Target: copper amine oxidase from Gongylonema pulchrum.

Target sequence: MYRYQVFPGETMTMKVGSNTKDVKIGLHAVKDRKLIVKDGEITDFGKKKFGDLLSFEGGVFKIKDVSQQNAGGYSYSLKGNPKMPMMNVVSVFEI

Starting nanobody (VHH), numbered sequentially along the chain: QVQLQESGGGLVQPGGSLRLSCAASGTLAIDALLGWYRQAPGKERELVASILGSNRKEYAESVEGRFTISRDNVKNTLYLQMNSLKPEDTAMYYCRDFWTNSWGQGTQVTVSS

Folding the sequences together gives this model.
């Protein structure tokens, strides 16, 4: 589990690697996490939640203009390997 | 290191309410990730509620709408308000600070008529 701290309004960048194709959001059990990137493409859920502020290209995950609503857990498999699970927890500083 | 101690458990009838407290011996970080877990006999420990910082909260589906996690920075205390309790909520409840990997000793909640 990796701790990732940002200020409101910053761009959050996660370099998850070019072989990573799926990203989920949520801190709860795996079954309750939701896909925001699937097969390298932003899902309908990801578009509804983040609008145009989310991008995912070449294994680089970005959220522009970060707010408190973006705080939480982001999970993926390192090198696309399901035996190498990763969780990045994003905390957004309060003003 | 932060030491955590739960309190507020007990026996309650279905439909009743309890408020659990988790007192910290040291200062909890402003951006702490804190959680309440529960473990019923013969089952794995499960996360039921989490709070990141002061107000970013997540809940397991089984408790959403019934449980509320909160934090009091002045008292250095984490809370779990449990309403509309059901027999399946019967478990030992633990608080956790994720960044320090600190656990409390647990408090028993029993929901029975």
């Amino acid at each position: 589990m990796y701790r990732y701290q940002v200020f409101p309004g910053e761009t959050m960048t996660m370099k998850v690697g070019s072989n990573t194709k799926d990203v989920k959001i949520g801190l709860h059990a795996v079954k309750d996490r939701k896909l925001i990137v699937k097969d390298g493409e932003i899902t309908d859920f990801g578009k509804k939640k983040f609008g145009d502020l989310l991008s995912f290209e070449g294994g680089v995950f970005k959220i522009k203009d970060v707010s408190q609503q973006n705080a939480g857990g982001y999970s993926y498999s390192l090198k696309g390997n399901p035996k190498m699970p990763m969780m990045n927890v994003v905390s957004v500083f309060e003003i | 290191q932060v030491q955590l101690q739960e309190s507020g458990g007990g026996l309650v009838q279905p439909g009743g309410s309890l408020r659990l407290s988790c007192a910290a011996s040291g200062t909890l970080a402003i951006d702490a990730l804190l959680g309440w877990y529960r473990q019923a006999p013969g089952k794995e420990r499960e996360l039921v509620a989490s709070i990141l910082g002061s107000n970013r909260k997540e809940y397991a589906e089984s408790v959403e709408g019934r449980f509320t996690i909160s934090r009091d920075n002045v008292k250095n205390t984490l809370y779990l308000q449990m309403n509309s309790l059901k027999p399946e909520d019967t478990a030992m409840y633990y608080c956790r600070d994720f960044w320090t990997n600190s656990w409390g000793q647990g408090t028993q909640v029993t929901v029975s008529s």

All structures and outcomes here were predicted by computation and judged at the binding interface, not measured.

Trial 1 tried p.Ser50Pro in the binder's CDR2; binding to the target dropped, per the model. Ser50 had only grazed target Leu27, and with proline the binder could not be placed reliably, so there were no new contacts to interpret. Proline restricts the backbone and lacks an amide hydrogen, which may have disturbed the local fold. The starting design remained the running best.

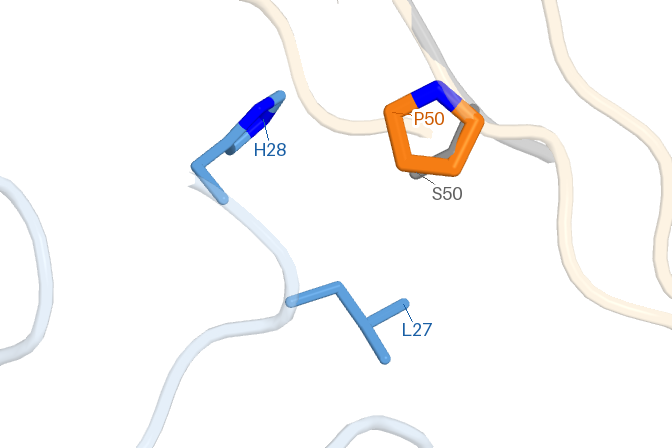
The p.Ser50Pro variant laid onto the earlier design's pose, with the old side chain in gray, the new one in orange and target Leu27 and His28 in blue. These views use one predicted model apiece and draw its polar contacts as dashes; the discussion ignores those that don't recur across predictions.

In trial 2, p.Ala29Tyr in the binder's CDR1, when compared with the running best, produced looser predicted binding. The alanine had made only marginal contact with target Arg3, and the tyrosine variant yielded no trustworthy binding geometry. The ring may have been too bulky for this spot, though no contacts were available to confirm that. Alanine stayed.

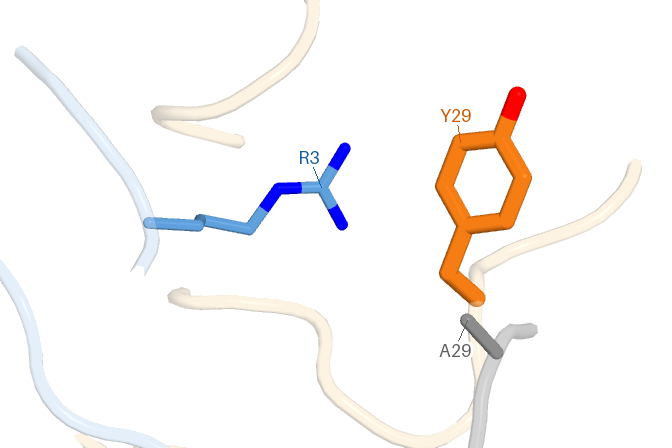
Binder mutation p.Ala29Tyr beside target Arg3.

According to the prediction in trial 3, p.Arg56His in CDR2 made the binder far better at holding the target. Arg56 had rested against target Ala71 and hydrogen-bonded to its backbone, but had also put a positive charge near target Lys49. Histidine kept both Ala71 interactions and added contact with target Gly72. Being shorter and mostly neutral, it probably relieved the repulsion while preserving the useful bond.

Elsewhere, binder Asp31 settled against target Gln5, binder Ser50 gained a backbone hydrogen bond to target His28, and binder Leu52 lost contact with target Ala71. The hydrogen bond to target Glu94 passed from binder Ser54 to Asn55. This variant became the running best.

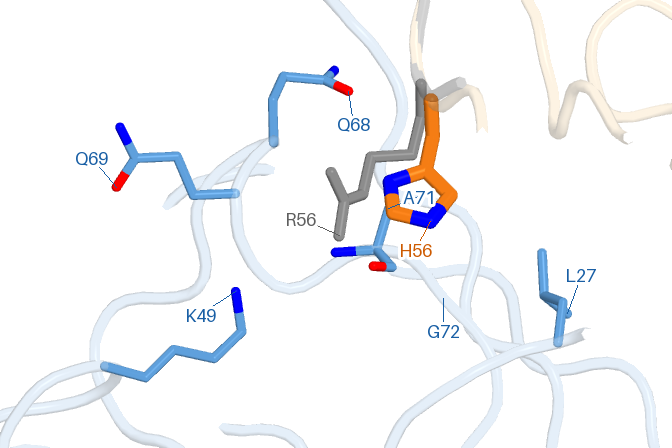
Binder mutation p.Arg56His among target residues including Lys49, Ala71 and Gly72.

In trial 4, the p.Asp31Ile substitution in CDR1 greatly reduced predicted affinity for the target. Asp31 had formed a salt bridge with target Arg3 and a hydrogen bond with target Gln5. Isoleucine lay against target Gln5, Ser91 and Phe93 but could make neither polar interaction, and hydrogen bonds from binder Ser50 and Glu58 to target His28 also disappeared. Extra nonpolar contact was apparently a poor exchange for the carboxylate, and Asp31 was kept.

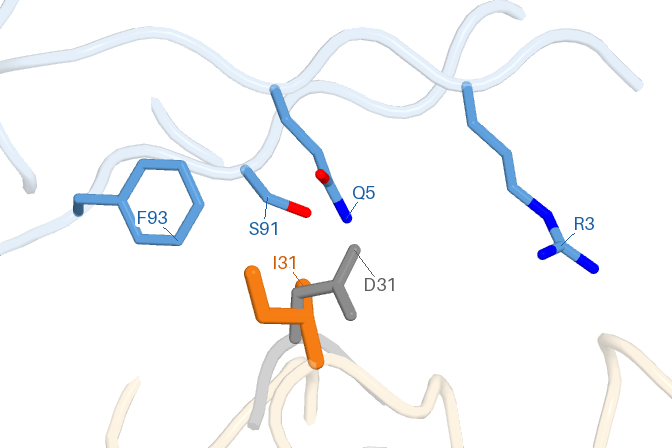
Binder mutation p.Asp31Ile with target Arg3, Gln5, Ser91 and Phe93.

With p.Glu58Asp in CDR2, in trial 5, modelled binding weakened. Glu58 had lain along target Gly26 and Leu27, hydrogen-bonding to the Leu27 backbone and, through its own backbone, to target His28. Aspartate only brushed Leu27 and His28. Binder Ser50 also lost its bonds to His28, while binder Asp31 shifted its packing from target Gln5 to Phe93. Since the charge was unchanged, the likely problem was reach: aspartate is one methylene shorter. The mutation was dropped.

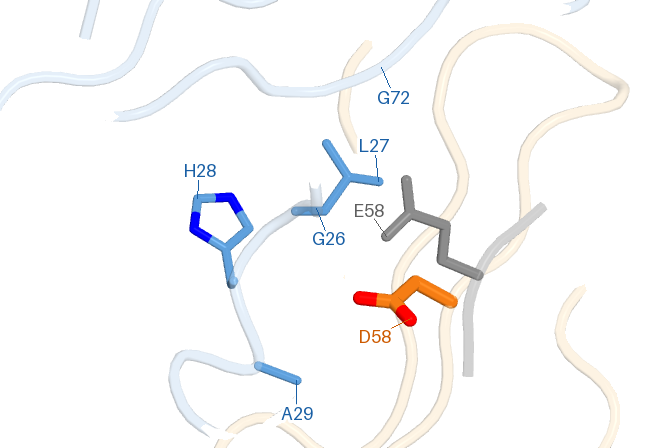
Binder mutation p.Glu58Asp near target Gly26, Leu27, His28, Ala29 and Gly72.

In trial 6, p.Ser50Gln in the binder's CDR2 produced tighter predicted binding than the running best. By this stage Ser50 touched and hydrogen-bonded to target His28. Glutamine lay against both Leu27 and His28 of the target, kept a hydrogen bond to His28 and bonded to the backbones of His28 and Ala29. Its longer side chain and amide tip seemed well suited to the exposed backbone of this target loop.

Binder Ile30 and Asp31 also gained contact with target Phe93, as did binder framework residue Leu47 with target Ala29. In exchange, binder Asn55 lost its bond to target Glu94, and the backbones of binder Glu58 and Ala60 lost theirs to target His28. Gln50 joined His56 in the running best.

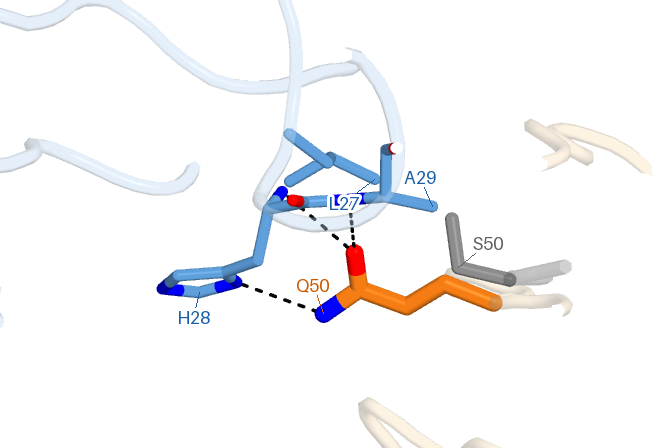
Binder mutation p.Ser50Gln beside target Leu27, His28 and Ala29.

Trial 7 applied p.Asp31Ile to this updated design, and according to the prediction it made the binder far worse at holding the target. Isoleucine touched target Ser91 and Phe93, but the salt bridge to target Arg3 and the hydrogen bond to target Gln5 were gone again. Binder Gln50 lost its bond to the target Ala29 backbone, and binder Leu52 and Glu58 lost contact with target Gly72 and Gly26, respectively. Gln50 had evidently not made the aspartate dispensable, and the running best stood.

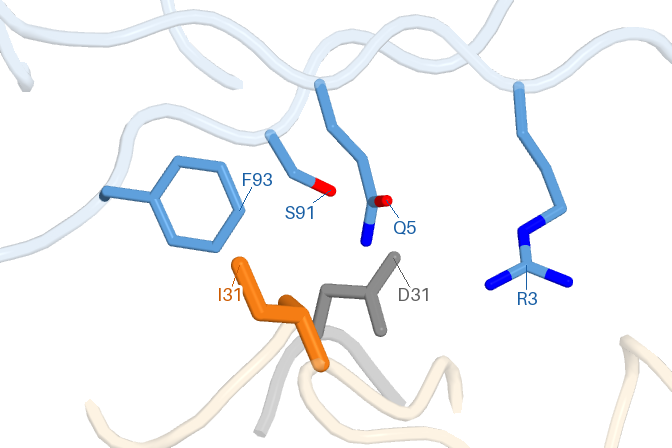
Binder mutation p.Asp31Ile in the Gln50 design, with target Arg3, Gln5, Ser91 and Phe93.

In trial 8, the p.Asp31Ser substitution sharply reduced computed affinity for the target. Serine preserved the hydrogen bond to target Gln5 but gave up the Arg3 salt bridge and the close fit against Gln5 and Phe93. Binder Ile30 lost target Phe93 as well. Taken with the isoleucine results, this suggested that polarity alone was insufficient and that the negative charge facing Arg3 mattered. Asp31 stayed.

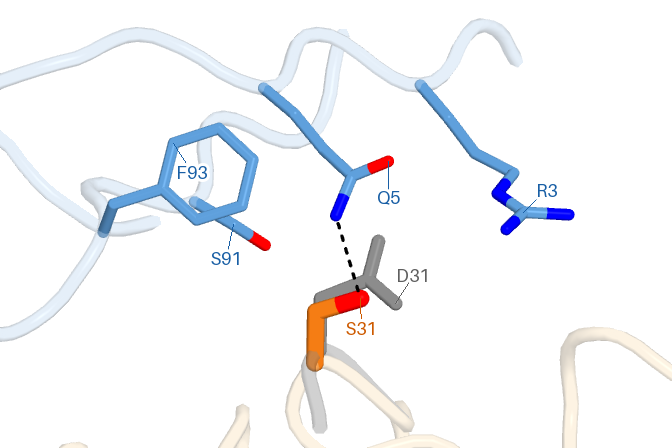
Binder mutation p.Asp31Ser with target Arg3, Gln5, Ser91 and Phe93.

With p.Ile30Glu in CDR1, in trial 9, predicted binding weakened. Both side chains rested against target Phe93, so the contacts did not explain the difference. A carboxylate may have been a poorer partner for the aromatic ring, particularly with target Glu94 next along the chain. The mutation was not carried forward.

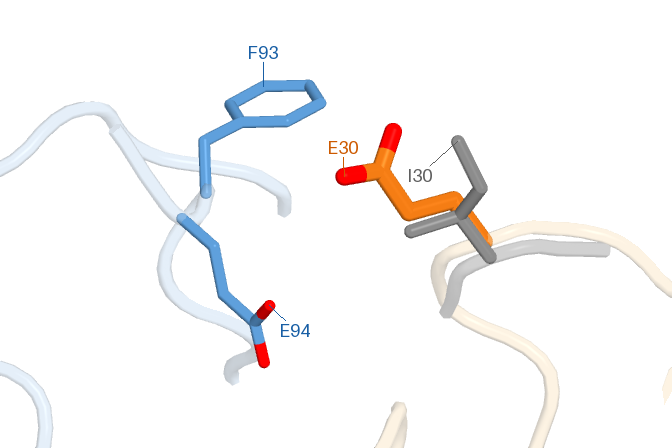
Binder mutation p.Ile30Glu near target Phe93 and Glu94.

Trial 10 tried p.Tyr59Phe in CDR2; binding to the target held about steady, per the model. Either ring made only glancing contact with target Ala29 and Val30, so the tyrosine hydroxyl appeared to contribute little. The running best kept Tyr59.

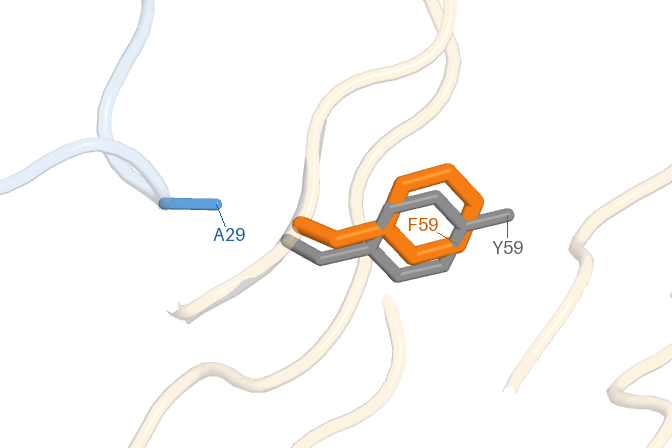
Binder mutation p.Tyr59Phe beside target Ala29.

In trial 11, p.His56Phe in the binder, when compared with the running best, produced much looser modelled binding. Phenylalanine met the same target residues as histidine, Leu27, Ala71 and Gly72, but could not hydrogen-bond to the Ala71 backbone. Binder Asp31 lost contact with target Phe93, and binder Leu33 with target Met1 and Leu27. A new salt bridge between binder Glu64 and target Lys31 did not compensate. Histidine's polar ring nitrogen seemed to matter, and His56 was retained.

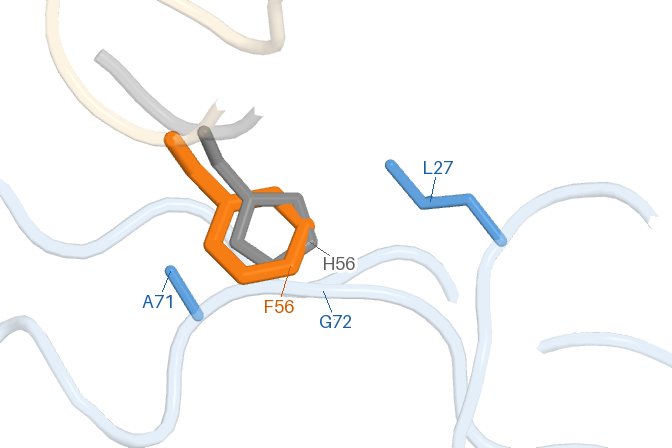
Binder mutation p.His56Phe with target Leu27, Ala71 and Gly72.

According to the prediction in trial 12, p.Ile30Trp in CDR1 made the binder better at holding the target. Isoleucine had reached only target Phe93, whereas tryptophan also covered Gln5, Ser91 and Val92 on the target's strands. Binder Asp31 gave up its own contact with Phe93. The broad, largely nonpolar indole probably buried surface that neither isoleucine nor glutamate could span. Trp30 was carried forward with Gln50 and His56.

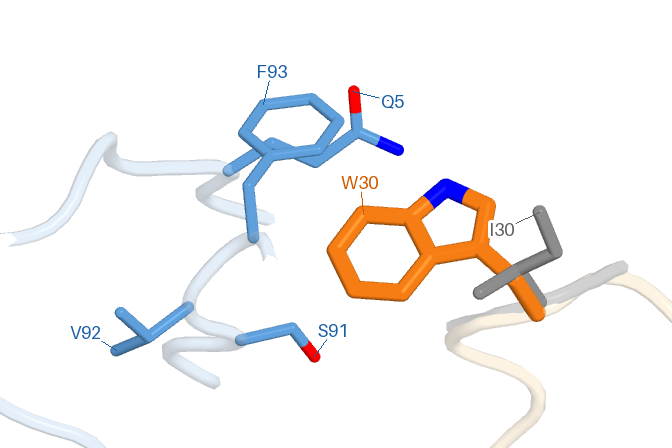
Binder mutation p.Ile30Trp with target Gln5, Ser91, Val92 and Phe93.

In trial 13, the p.His56Phe substitution, now made alongside Trp30, greatly reduced predicted affinity for the target. Contact with target Leu27, Ala71 and Gly72 survived once more, while the bond to the Ala71 backbone did not. The salt bridge from binder Glu64 to target Lys31 reappeared, but binder Leu33 parted from target Met1 and Val89, and binder Leu47 from target Ala29. The repeat supported the inference that position 56 needed a hydrogen bond donor. His56 stayed.

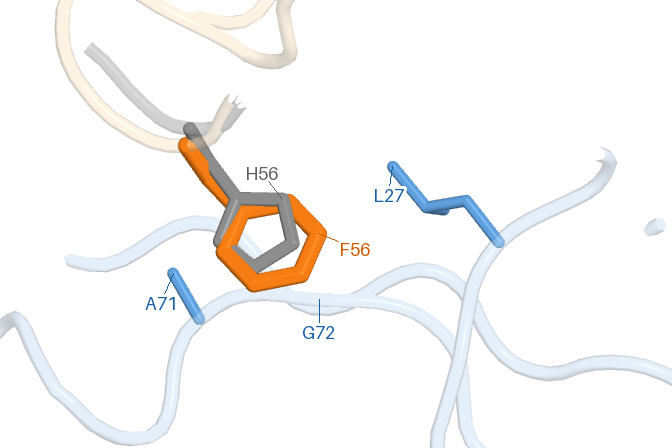
Binder mutation p.His56Phe in the Trp30 design, with target Leu27, Ala71 and Gly72.

With p.Tyr59Gly in CDR2, in trial 14, computed binding held roughly steady. Even with the whole side chain removed, the position still just skimmed target Ala29 and Val30. Together with the phenylalanine result, this implied that the side chain did little for the interface. The running best was unchanged.

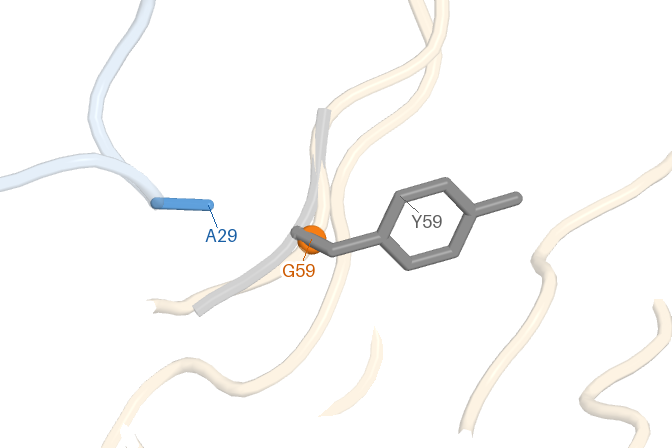
Binder mutation p.Tyr59Gly beside target Ala29.

Trial 15 tried p.Leu33Asn in CDR1; binding to the target dropped steeply, per the model. Leu33 had nestled among target Met1, Leu27 and Val89, all nonpolar. The asparagine variant had no dependable placement on the target, leaving its contacts unknown. A polar amide of similar size was plausibly a poor match for this hydrophobic patch. Leucine was kept.

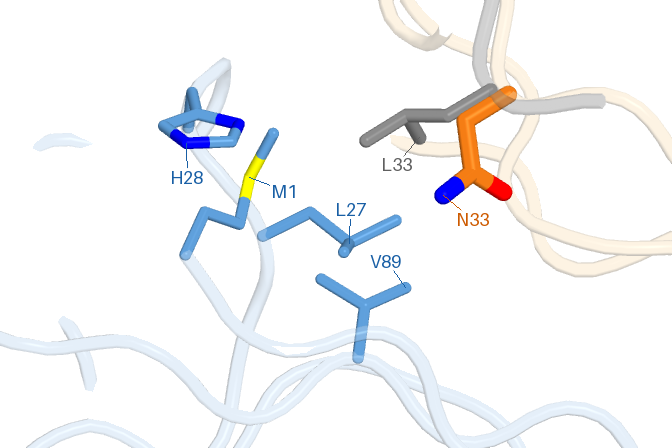
The p.Leu33Asn variant laid onto the earlier design's pose, with target Met1, Leu27, His28 and Val89.

In trial 16, p.Leu52Ser in the binder's CDR2 produced much looser predicted binding than the running best. Leu52 had leaned on target Gly72 and Val89, whereas serine found no consistent partner. Binder Leu33 also lost target Met1, and binder His56 lost its bond to the target Ala71 backbone, although binder Ser54 gained one to the target Val92 backbone. Leucine probably both covered Val89 and braced its neighbours. The mutation was discarded.

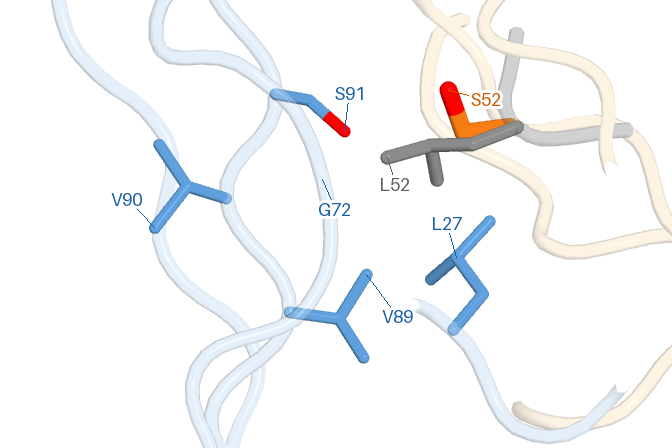
Binder mutation p.Leu52Ser near target Leu27, Gly72, Val89, Val90 and Ser91.

The best design overall was the one from trial 12, carrying p.Ile30Trp/p.Ser50Gln/p.Arg56His. It was predicted to bind far better than the starting nanobody, and its interface was modelled with confidence.

Final sequence: QVQLQESGGGLVQPGGSLRLSCAASGTLAWDALLGWYRQAPGKERELVAQILGSNHKEYAESVEGRFTISRDNVKNTLYLQMNSLKPEDTAMYYCRDFWTNSWGQGTQVTVSS

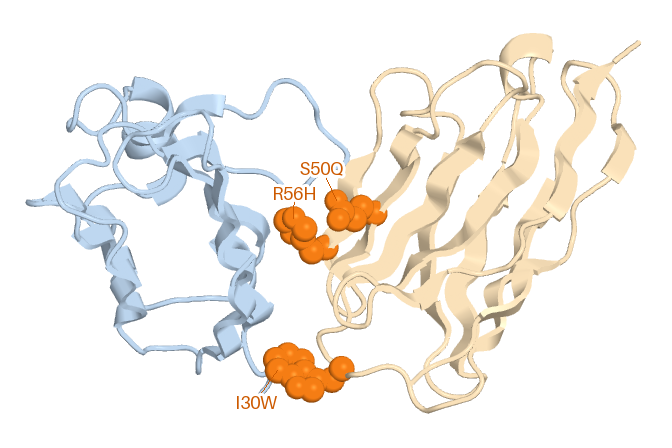
The whole final complex, with the target in pale blue, the binder in pale orange and the side chains of p.Ile30Trp/p.Ser50Gln/p.Arg56His as orange spheres.

For this target, the predictions favored a nonpolar centre flanked by well-placed polar groups. Binder Leu33 and Leu52 together covered the patch around target Met1, Leu27 and Val89, joined by the untested Phe98 and Trp99 of CDR3. In CDR1 they favored a large aromatic at position 30, spanning target Gln5 and Ser91 through Phe93, and an acidic side chain at 31, facing target Arg3. In CDR2 they favored side chains able to hydrogen-bond to the target's backbone: glutamine at 50 and glutamate at 58 for the loop from Leu27 to Ala29, and a mostly neutral donor, histidine, at 56 for Ala71. Binder position 59 tolerated both phenylalanine and glycine.

The largest predicted penalties came from removing the charge at binder position 31, putting polar residues at 33 or 52, and having either arginine or phenylalanine at 56. The predictions also disfavored tyrosine at binder position 29, glutamate at 30, proline at 50 and the shorter acid at 58.